Q: A loop proline sits beside a glycine at this site on the target, a cupin type-2 domain-containing protein from Chloroflexota. The binder is a nanobody, numbered sequentially.

Target: MPRKAQIFNIHDLERYDEEPLTNVFLFREEEFWACILYFRPGQVLRRHSHEHEHEVFDVLAGHGTIWLDGEAVQTRPGDVIFVPAGVEHGFENTGDEPWIIRATIHERTYARQALQRAILKRLGKLER

Starting nanobody: EVQLVESGGGLVQAGGSLRLSCAASGFTLKGYLATWYRQAPGKEREWVAAITRKGNTYYADSVKGRFTISRDNSKNTVYLQMNSLKPEDTAVYYCNVKKARYYYGIDDYWGQGTQVTVSS

The two are predicted to dock like this:
Amino acid sequence: MPRKAQIFNIHDLERYDEEPLTNVFLFREEEFWACILYFRPGQVLRRHSHEHEHEVFDVLAGHGTIWLDGEAVQTRPGDVIFVPAGVEHGFENTGDEPWIIRATIHERTYARQALQRAILKRLGKLER
Amino acid sequence: EVQLVESGGGLVQAGGSLRLSCAASGFTLKGYLATWYRQAPGKEREWVAAITRKGNTYYADSVKGRFTISRDNSKNTVYLQMNSLKPEDTAVYYCNVKKARYYYGIDDYWGQGTQVTVSS
Repeated sequence: MPRKAQIFNIHDLERYDEEPLTNVFLFREEEFWACILYFRPGQVLRRHSHEHEHEVFDVLAGHGTIWLDGEAVQTRPGDVIFVPAGVEHGFENTGDEPWIIRATIHERTYARQALQRAILKRLGKLER
Repeated sequence: EVQLVESGGGLVQAGGSLRLSCAASGFTLKGYLATWYRQAPGKEREWVAAITRKGNTYYADSVKGRFTISRDNSKNTVYLQMNSLKPEDTAVYYCNVKKARYYYGIDDYWGQGTQVTVSS
């Protein structure tokens, strides 16, 4: 069934009530989904990699440090960061204000792994 | 040698207060983002409060209004004033300071932790 177009405003969605960061789900269309990551100063998303996901990160506000394959790189609003599948990445808000990042994810094996991956990613936590 | 040392933890009754200190030696805290974390047994580490190099403060919802983070750069020390303590505040409290380097890298230091136990 065709989906209706949606408008999201990052300030309408903004909240700081989760650990290790606030992860606000936006939408999912098959292999393509997105969320907004809200980091208070000092919050950290540990370094990790995804074997079957390509990710695009857009820095929408604030200044923080992204780990890309073991290298800590400073970011600023307007940065667009492509992280192909298998590349280790992590996030630390090293700045003076909230750090707001849109994540857009393409799941390479959607047809075979969709349910398991969707459950893990949409909950914003890995199953223990 | 570079160190962060927490102090001020201990046993306190519910409703009581404690003041944690995080003293830096071997480097200057000015310019660092300072953060308090806590970890209770069997739980993941939890972000509690942060004070930026500019003095802006941020708090977890669970401690807002009860805890106050502050810094005194002349004493090279960060503080966490904890008021109206509850048993659920029982944890090891860790001080962390971070400074982004100009293009690449982070200076990142952790203390050893100080135990806070709040009895009912």

How does it sit?

A: Its framework and CDR2 cover that proline, the target's Pro41, while CDR2 also reaches Asp96 and CDR3 lies along the strand from Glu71 to Gln74. Structures and binding outcomes here are all predictions, with no measured affinities behind them. Each step makes replacements in the template, the best nanobody so far; the contact partners named belong to the target.

Q: Tyr103 in CDR3 shares a backbone hydrogen bond with Gln74. What does Tyr103 to Ile do?

A: Computed binding holds level, and the template stays. Ile103 only grazes Gln74, so neither the ring nor that bond seems essential here.

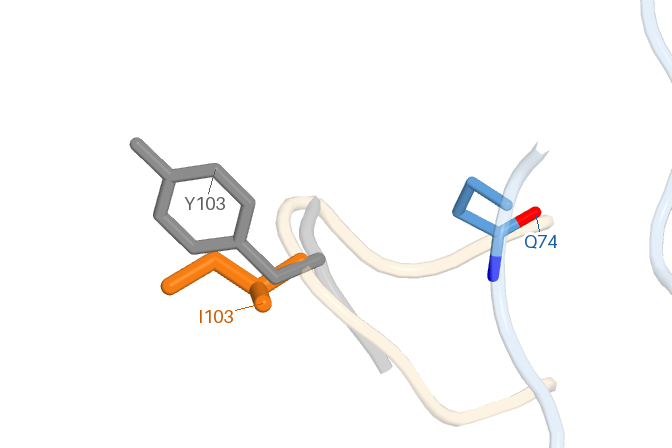
Tyr103 to Ile beside Gln74, with the old side chain gray, the new one orange and the target blue. These views use one predicted model apiece and draw its polar contacts as dashes; the discussion ignores those that don't recur across predictions.

Q: Ile106 in CDR3 rests against Thr65, Trp67, Ala72 and Thr94. What about Ile106 to Leu?

A: Computed binding goes up, making this the template. Leu106 keeps only Thr94, while the nanobody's Ala100 now meets Gln74. Leucine branches farther from the backbone, which may let the loop settle differently.

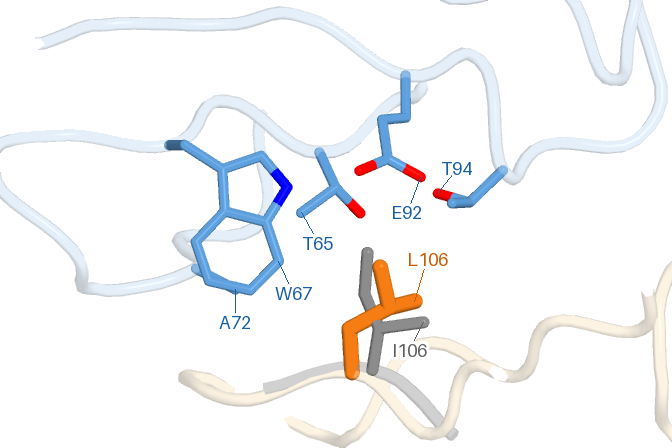
Ile106 to Leu among Thr65, Trp67, Ala72, Glu92 and Thr94.

Q: Next come Lys54 to Arg in CDR2 and Arg101 to Tyr in CDR3. The lysine forms a salt bridge with Asp96; the arginine brushes Gln74.

A: Computed binding goes down sharply, with no reliable pose, so neither is kept. Arg54 preserves the positive charge, making Tyr101 the likelier cause, though neither is tested alone.

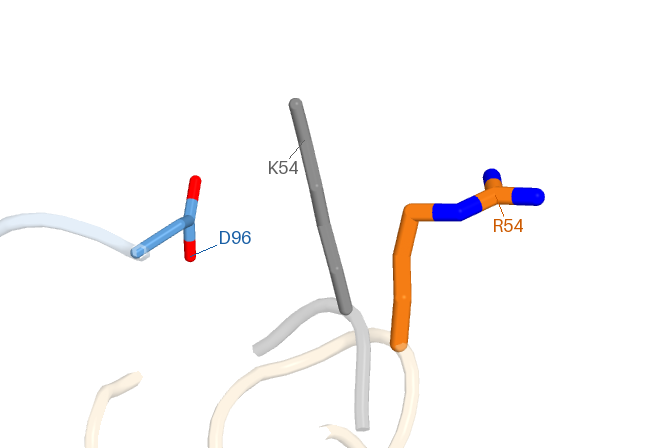
Lys54 to Arg near Asp96.

Q: What of Arg53 to Lys, Tyr102 to Gly and Tyr103 to Lys? Arg53 has a salt bridge to Asp96, Tyr102 skims Gln74, and Tyr103 bonds to its backbone.

A: Together they send computed binding up and enter the template. Lys53 trades the salt bridge for a hydrogen bond from its backbone, and the nanobody's Thr52 and Lys54 also gain bonds to Asp96. Gly102 still skims Gln74, while Lys103 adds a bond to that residue's backbone. The richer hydrogen bonding may explain the gain, but the credit is shared.

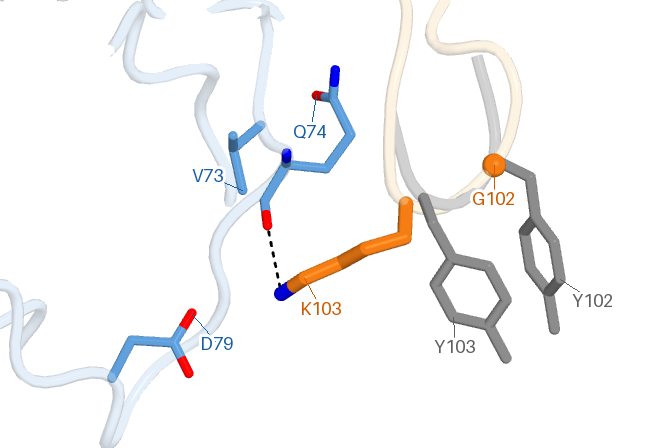
Tyr103 to Lys and Tyr102 to Gly near Val73, Gln74 and Asp79.

Q: Now Thr52 to Ser, Tyr104 to Ile and Gly105 to Phe. Thr52 touches Pro41 and bonds to Asp96, Tyr104 lies on Glu71 and Val73, and Gly105's backbone bonds to Ala72 and Gln74.

A: The set is dropped after a steep fall in computed binding. No dependable pose emerges. A phenyl ring may not fit where glycine hugs the strand, though the other replacements could also cost packing.

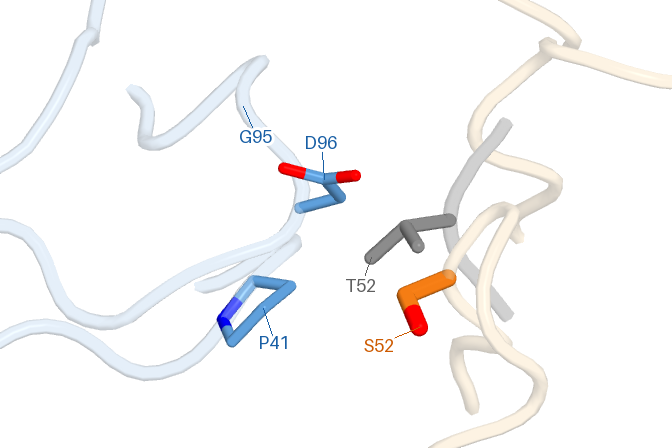
Thr52 to Ser beside Pro41, Gly95 and Asp96.

Q: Consider Lys54 to Arg, Tyr58 to Trp and Lys103 to Arg. The lysines bond to Asp96 and Gln74 respectively; Tyr58 in CDR2 covers Arg40 and Pro41 and bonds to Asp96's backbone.

A: Computed binding goes down, leaving the template unchanged. Salt bridges form from Arg54 and Lys53 to Asp96, and from Arg103 to Asp79. However, Arg103 nears the target's positive Arg76, and both Trp58 and the nanobody's Asn56 lack the former bonds to Asp96's backbone. The added bridges apparently fail to compensate.

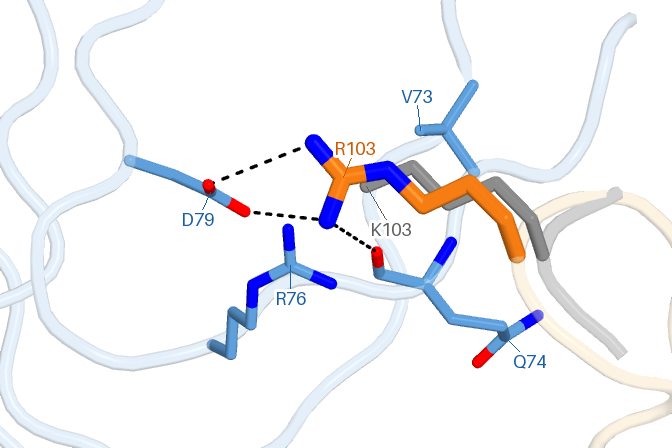
Lys103 to Arg near Val73, Gln74, Arg76 and Asp79.

Q: And Tyr58 to Arg with Tyr59 to Phe? Tyr58 lies over Arg40 and Pro41, and Tyr59's backbone bonds to Arg40.

A: Down goes computed binding, a long way, and the pair is discarded without a credible pose. Phenylalanine could keep a backbone bond, so suspicion falls on Arg58, which removes a ring and brings positive charge toward Arg40.

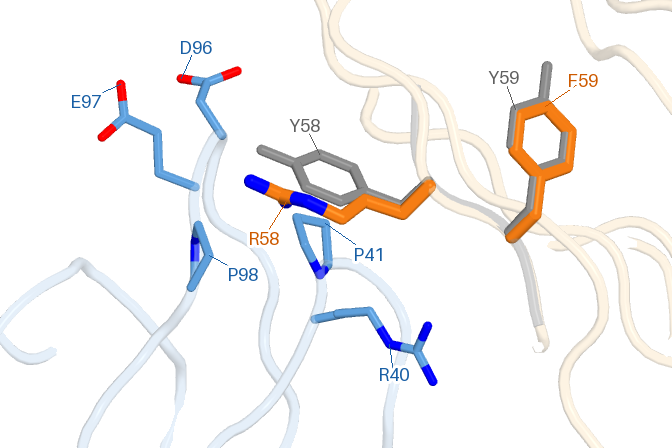
Tyr58 to Arg and Tyr59 to Phe near Arg40, Pro41 and Asp96.

Q: Thr35 in CDR1 makes slight contact with Gly42. How does Thr35 to Tyr fare?

A: This alone takes computed binding far down, so threonine stays. The pose becomes uncertain, probably because a large ring lacks room so close to the target's backbone.

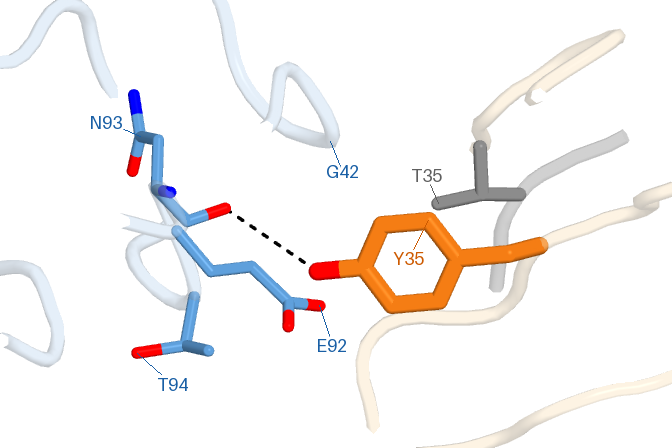
Thr35 to Tyr near Gly42, Glu92, Asn93 and Thr94.

Q: Take Leu33 to Arg and Lys103 to Glu. Leu33 in CDR1 sits against Pro41 and Thr94; Lys103 bonds to Gln74's backbone.

A: Computed binding drops heavily, no convincing pose remains, and neither carries forward. Arg33 would put charge on a largely nonpolar patch, while Glu103 might repel the target's Asp79. Either could be responsible.

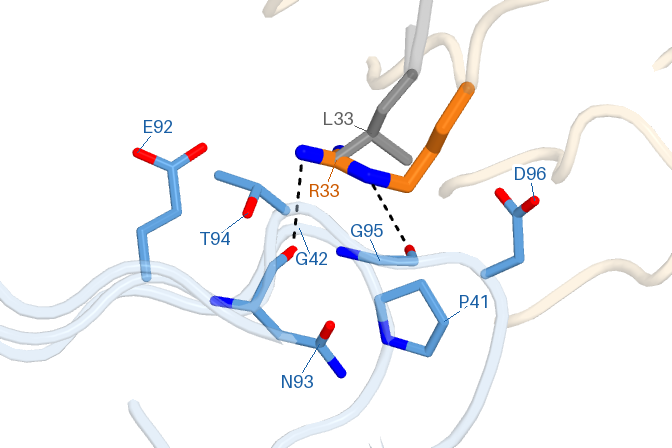
Leu33 to Arg near Pro41, Gly42 and Thr94.

Q: What about Lys103 to Gln, at that same contact with Gln74?

A: Computed binding barely moves, and the template keeps lysine. Gln103 makes the same hydrogen bonds, and the nanobody's Thr35 settles against Gly42. Positive charge seems unnecessary at 103.

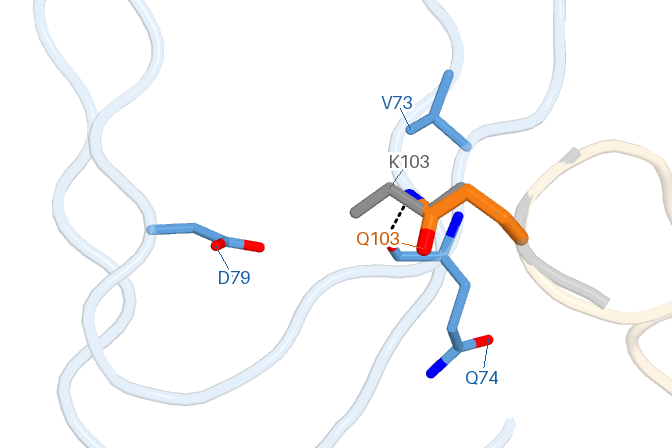
Lys103 to Gln beside Val73, Gln74 and Asp79.

Q: Leu106 leans on Thr94. What follows from Leu106 to Glu?

A: A large drop in computed binding, so leucine remains. There is no trustworthy pose; a carboxylate likely suits neither the nonpolar surface around the target's Trp67 nor its acidic Glu92.

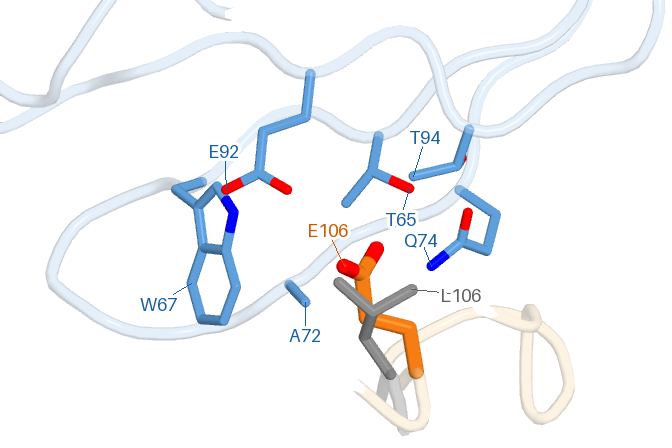
Leu106 to Glu near Trp67, Glu92 and Thr94.

Q: Then there are Leu33 to Gly, Tyr58 to Arg and Gly105 to Asn. Leu33 and Tyr58 both touch Pro41, and Gly105 bonds to Ala72 and Gln74.

A: Computed binding goes well down, and all are set aside. With the pose unresolved, lost packing around Pro41 and crowding at the strand are both plausible.

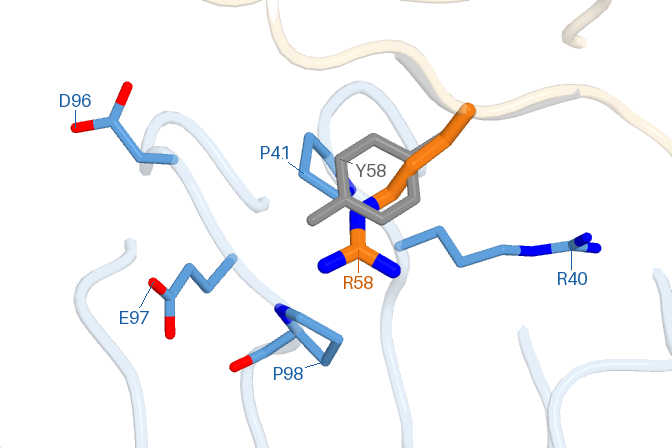
Tyr58 to Arg near Arg40, Pro41, Asp96 and Pro98.

Q: How about Thr35 to Ser, Asn56 to Asp and Leu106 to Ile? The old residues graze Gly42, bond to Asp96's backbone and touch Thr94, respectively.

A: The template stands, as computed binding plunges and the pose is unclear. The starting design accommodates Ile106, so Asp56 is a stronger suspect: it cannot donate asparagine's side-chain hydrogen bond, and it brings negative charge toward Asp96 and Glu97.

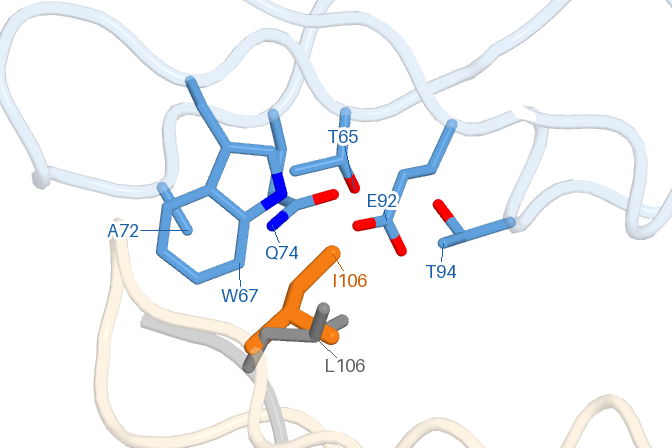
Leu106 to Ile near Trp67, Ala72 and Thr94.

Q: Suppose Lys53 to Thr, Tyr58 to Lys and Leu106 to Gln. Lys53 holds Asp96, Tyr58 covers Arg40 and Pro41, and Leu106 meets Thr94.

A: Computed binding goes down steeply, and none is retained. No firm pose is found. Losing the ring at 58 and making 106 polar could each contribute, and Thr53's part is unknown.

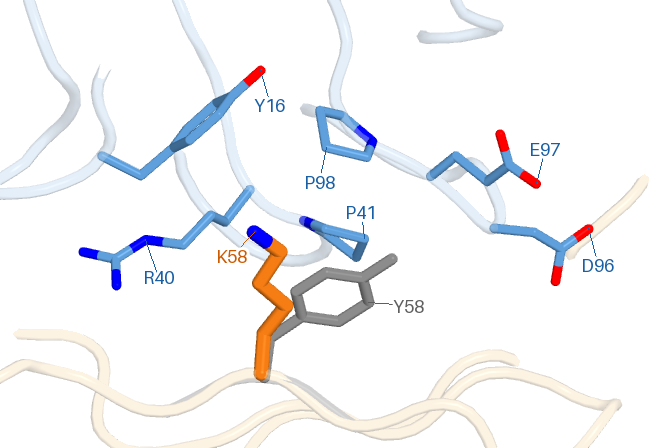
Tyr58 to Lys near Arg40, Pro41 and Asp96.

Q: What happens with Thr57 to Ile and Asp108 to Glu? Thr57 in CDR2 has no lasting target contact, and Asp108 in CDR3 lies near the similarly charged Glu92.

A: Up goes computed binding, and the pair joins the template. Ile57 still has no steady partner and Glu108 remains near Glu92, so the contacts leave this gain unexplained.

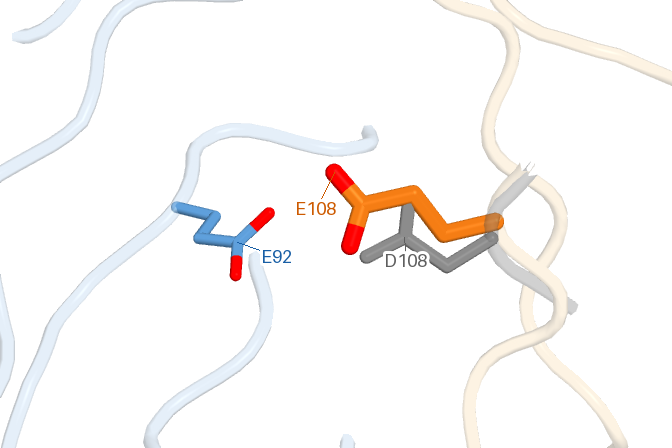
Asp108 to Glu near Glu92.

Q: Within CDR3, take Gly102 to Tyr, Tyr104 to His and Leu106 to Arg. Gly102 skims Gln74, Tyr104 lies on Glu71 and Val73, and Leu106 now touches both Trp67 and Thr94.

A: Computed binding falls a long way, without a reliable pose, and the set is abandoned. Earlier templates tolerate Tyr102, which points toward the charge at 106 or the smaller ring at 104.

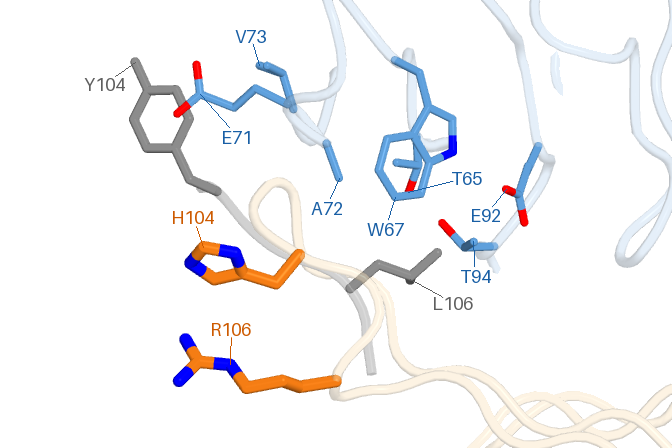
Leu106 to Arg and Tyr104 to His near Trp67, Glu71, Val73 and Thr94.

Q: Lys99 in CDR3 has no steady partner on the target. Does Lys99 to Arg matter?

A: Computed binding is essentially unchanged, as is the template. Arg99 finds no partner either, which may explain the indifference. A distant salt bridge appears between the nanobody's Glu44 and the target's Arg46, without evident benefit.

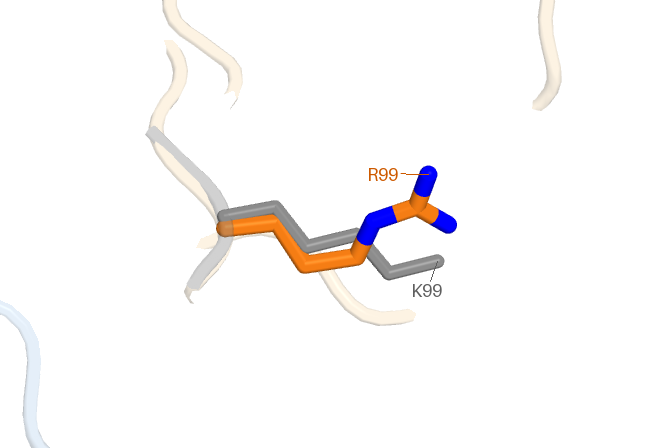
Lys99 to Arg in the nanobody.

Q: And Lys30 to Ser in CDR1, with Lys99 to Arg and Ala100 to Pro? Neither lysine has a steady contact, while Ala100 touches Gln74.

A: Computed binding stays about even, so these are not adopted. Ser30 and Arg99 remain unengaged. Pro100 reaches Thr94 as well as Gln74, but the nanobody's Lys53 loses its packing against Asp96, perhaps an even trade.

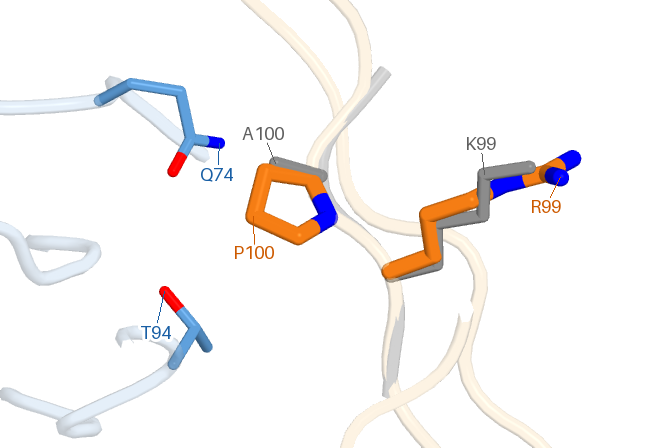
Ala100 to Pro and Lys99 to Arg, with the target's Gln74 and Thr94.

Q: Which design is best overall?

A: The one carrying Arg53 to Lys, Thr57 to Ile, Tyr102 to Gly, Tyr103 to Lys, Ile106 to Leu and Asp108 to Glu. Its computed binding is far above the start's, and its interface is confidently predicted.

Its sequence: EVQLVESGGGLVQAGGSLRLSCAASGFTLKGYLATWYRQAPGKEREWVAAITKKGNIYYADSVKGRFTISRDNSKNTVYLQMNSLKPEDTAVYYCNVKKARGKYGLDEYWGQGTQVTVSS

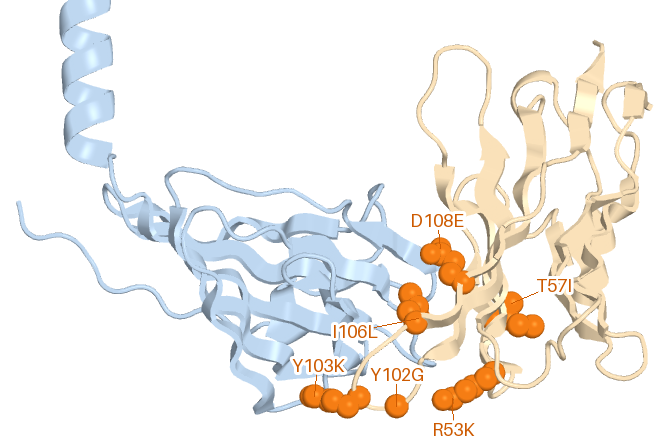
The final complex, with the target pale blue, the nanobody pale orange and side chains that differ from the start as orange spheres.

Q: What does this target want from a binder?

A: The predictions favor nonpolar cover for the target's Pro41, supplied by Leu33, Trp47, Ala50 and Tyr58, and hydrogen-bond donors around its Asp96, from Thr52, Asn56, Tyr58 and the backbones of Lys53 and Lys54. Along the target's strand, they favor keeping Tyr104 and Gly105, with Leu106 against Trp67 and Thr94. The nanobody's positions 99 and 103 allow some variety.

They argue against bulk at the nanobody's position 35 and an acid at 106. Less certainly, since these replacements come in groups, they disfavor charge at 33, 56 or 58, a side chain at 105 and other polar residues at 106. Extra salt bridges do not ensure better computed binding.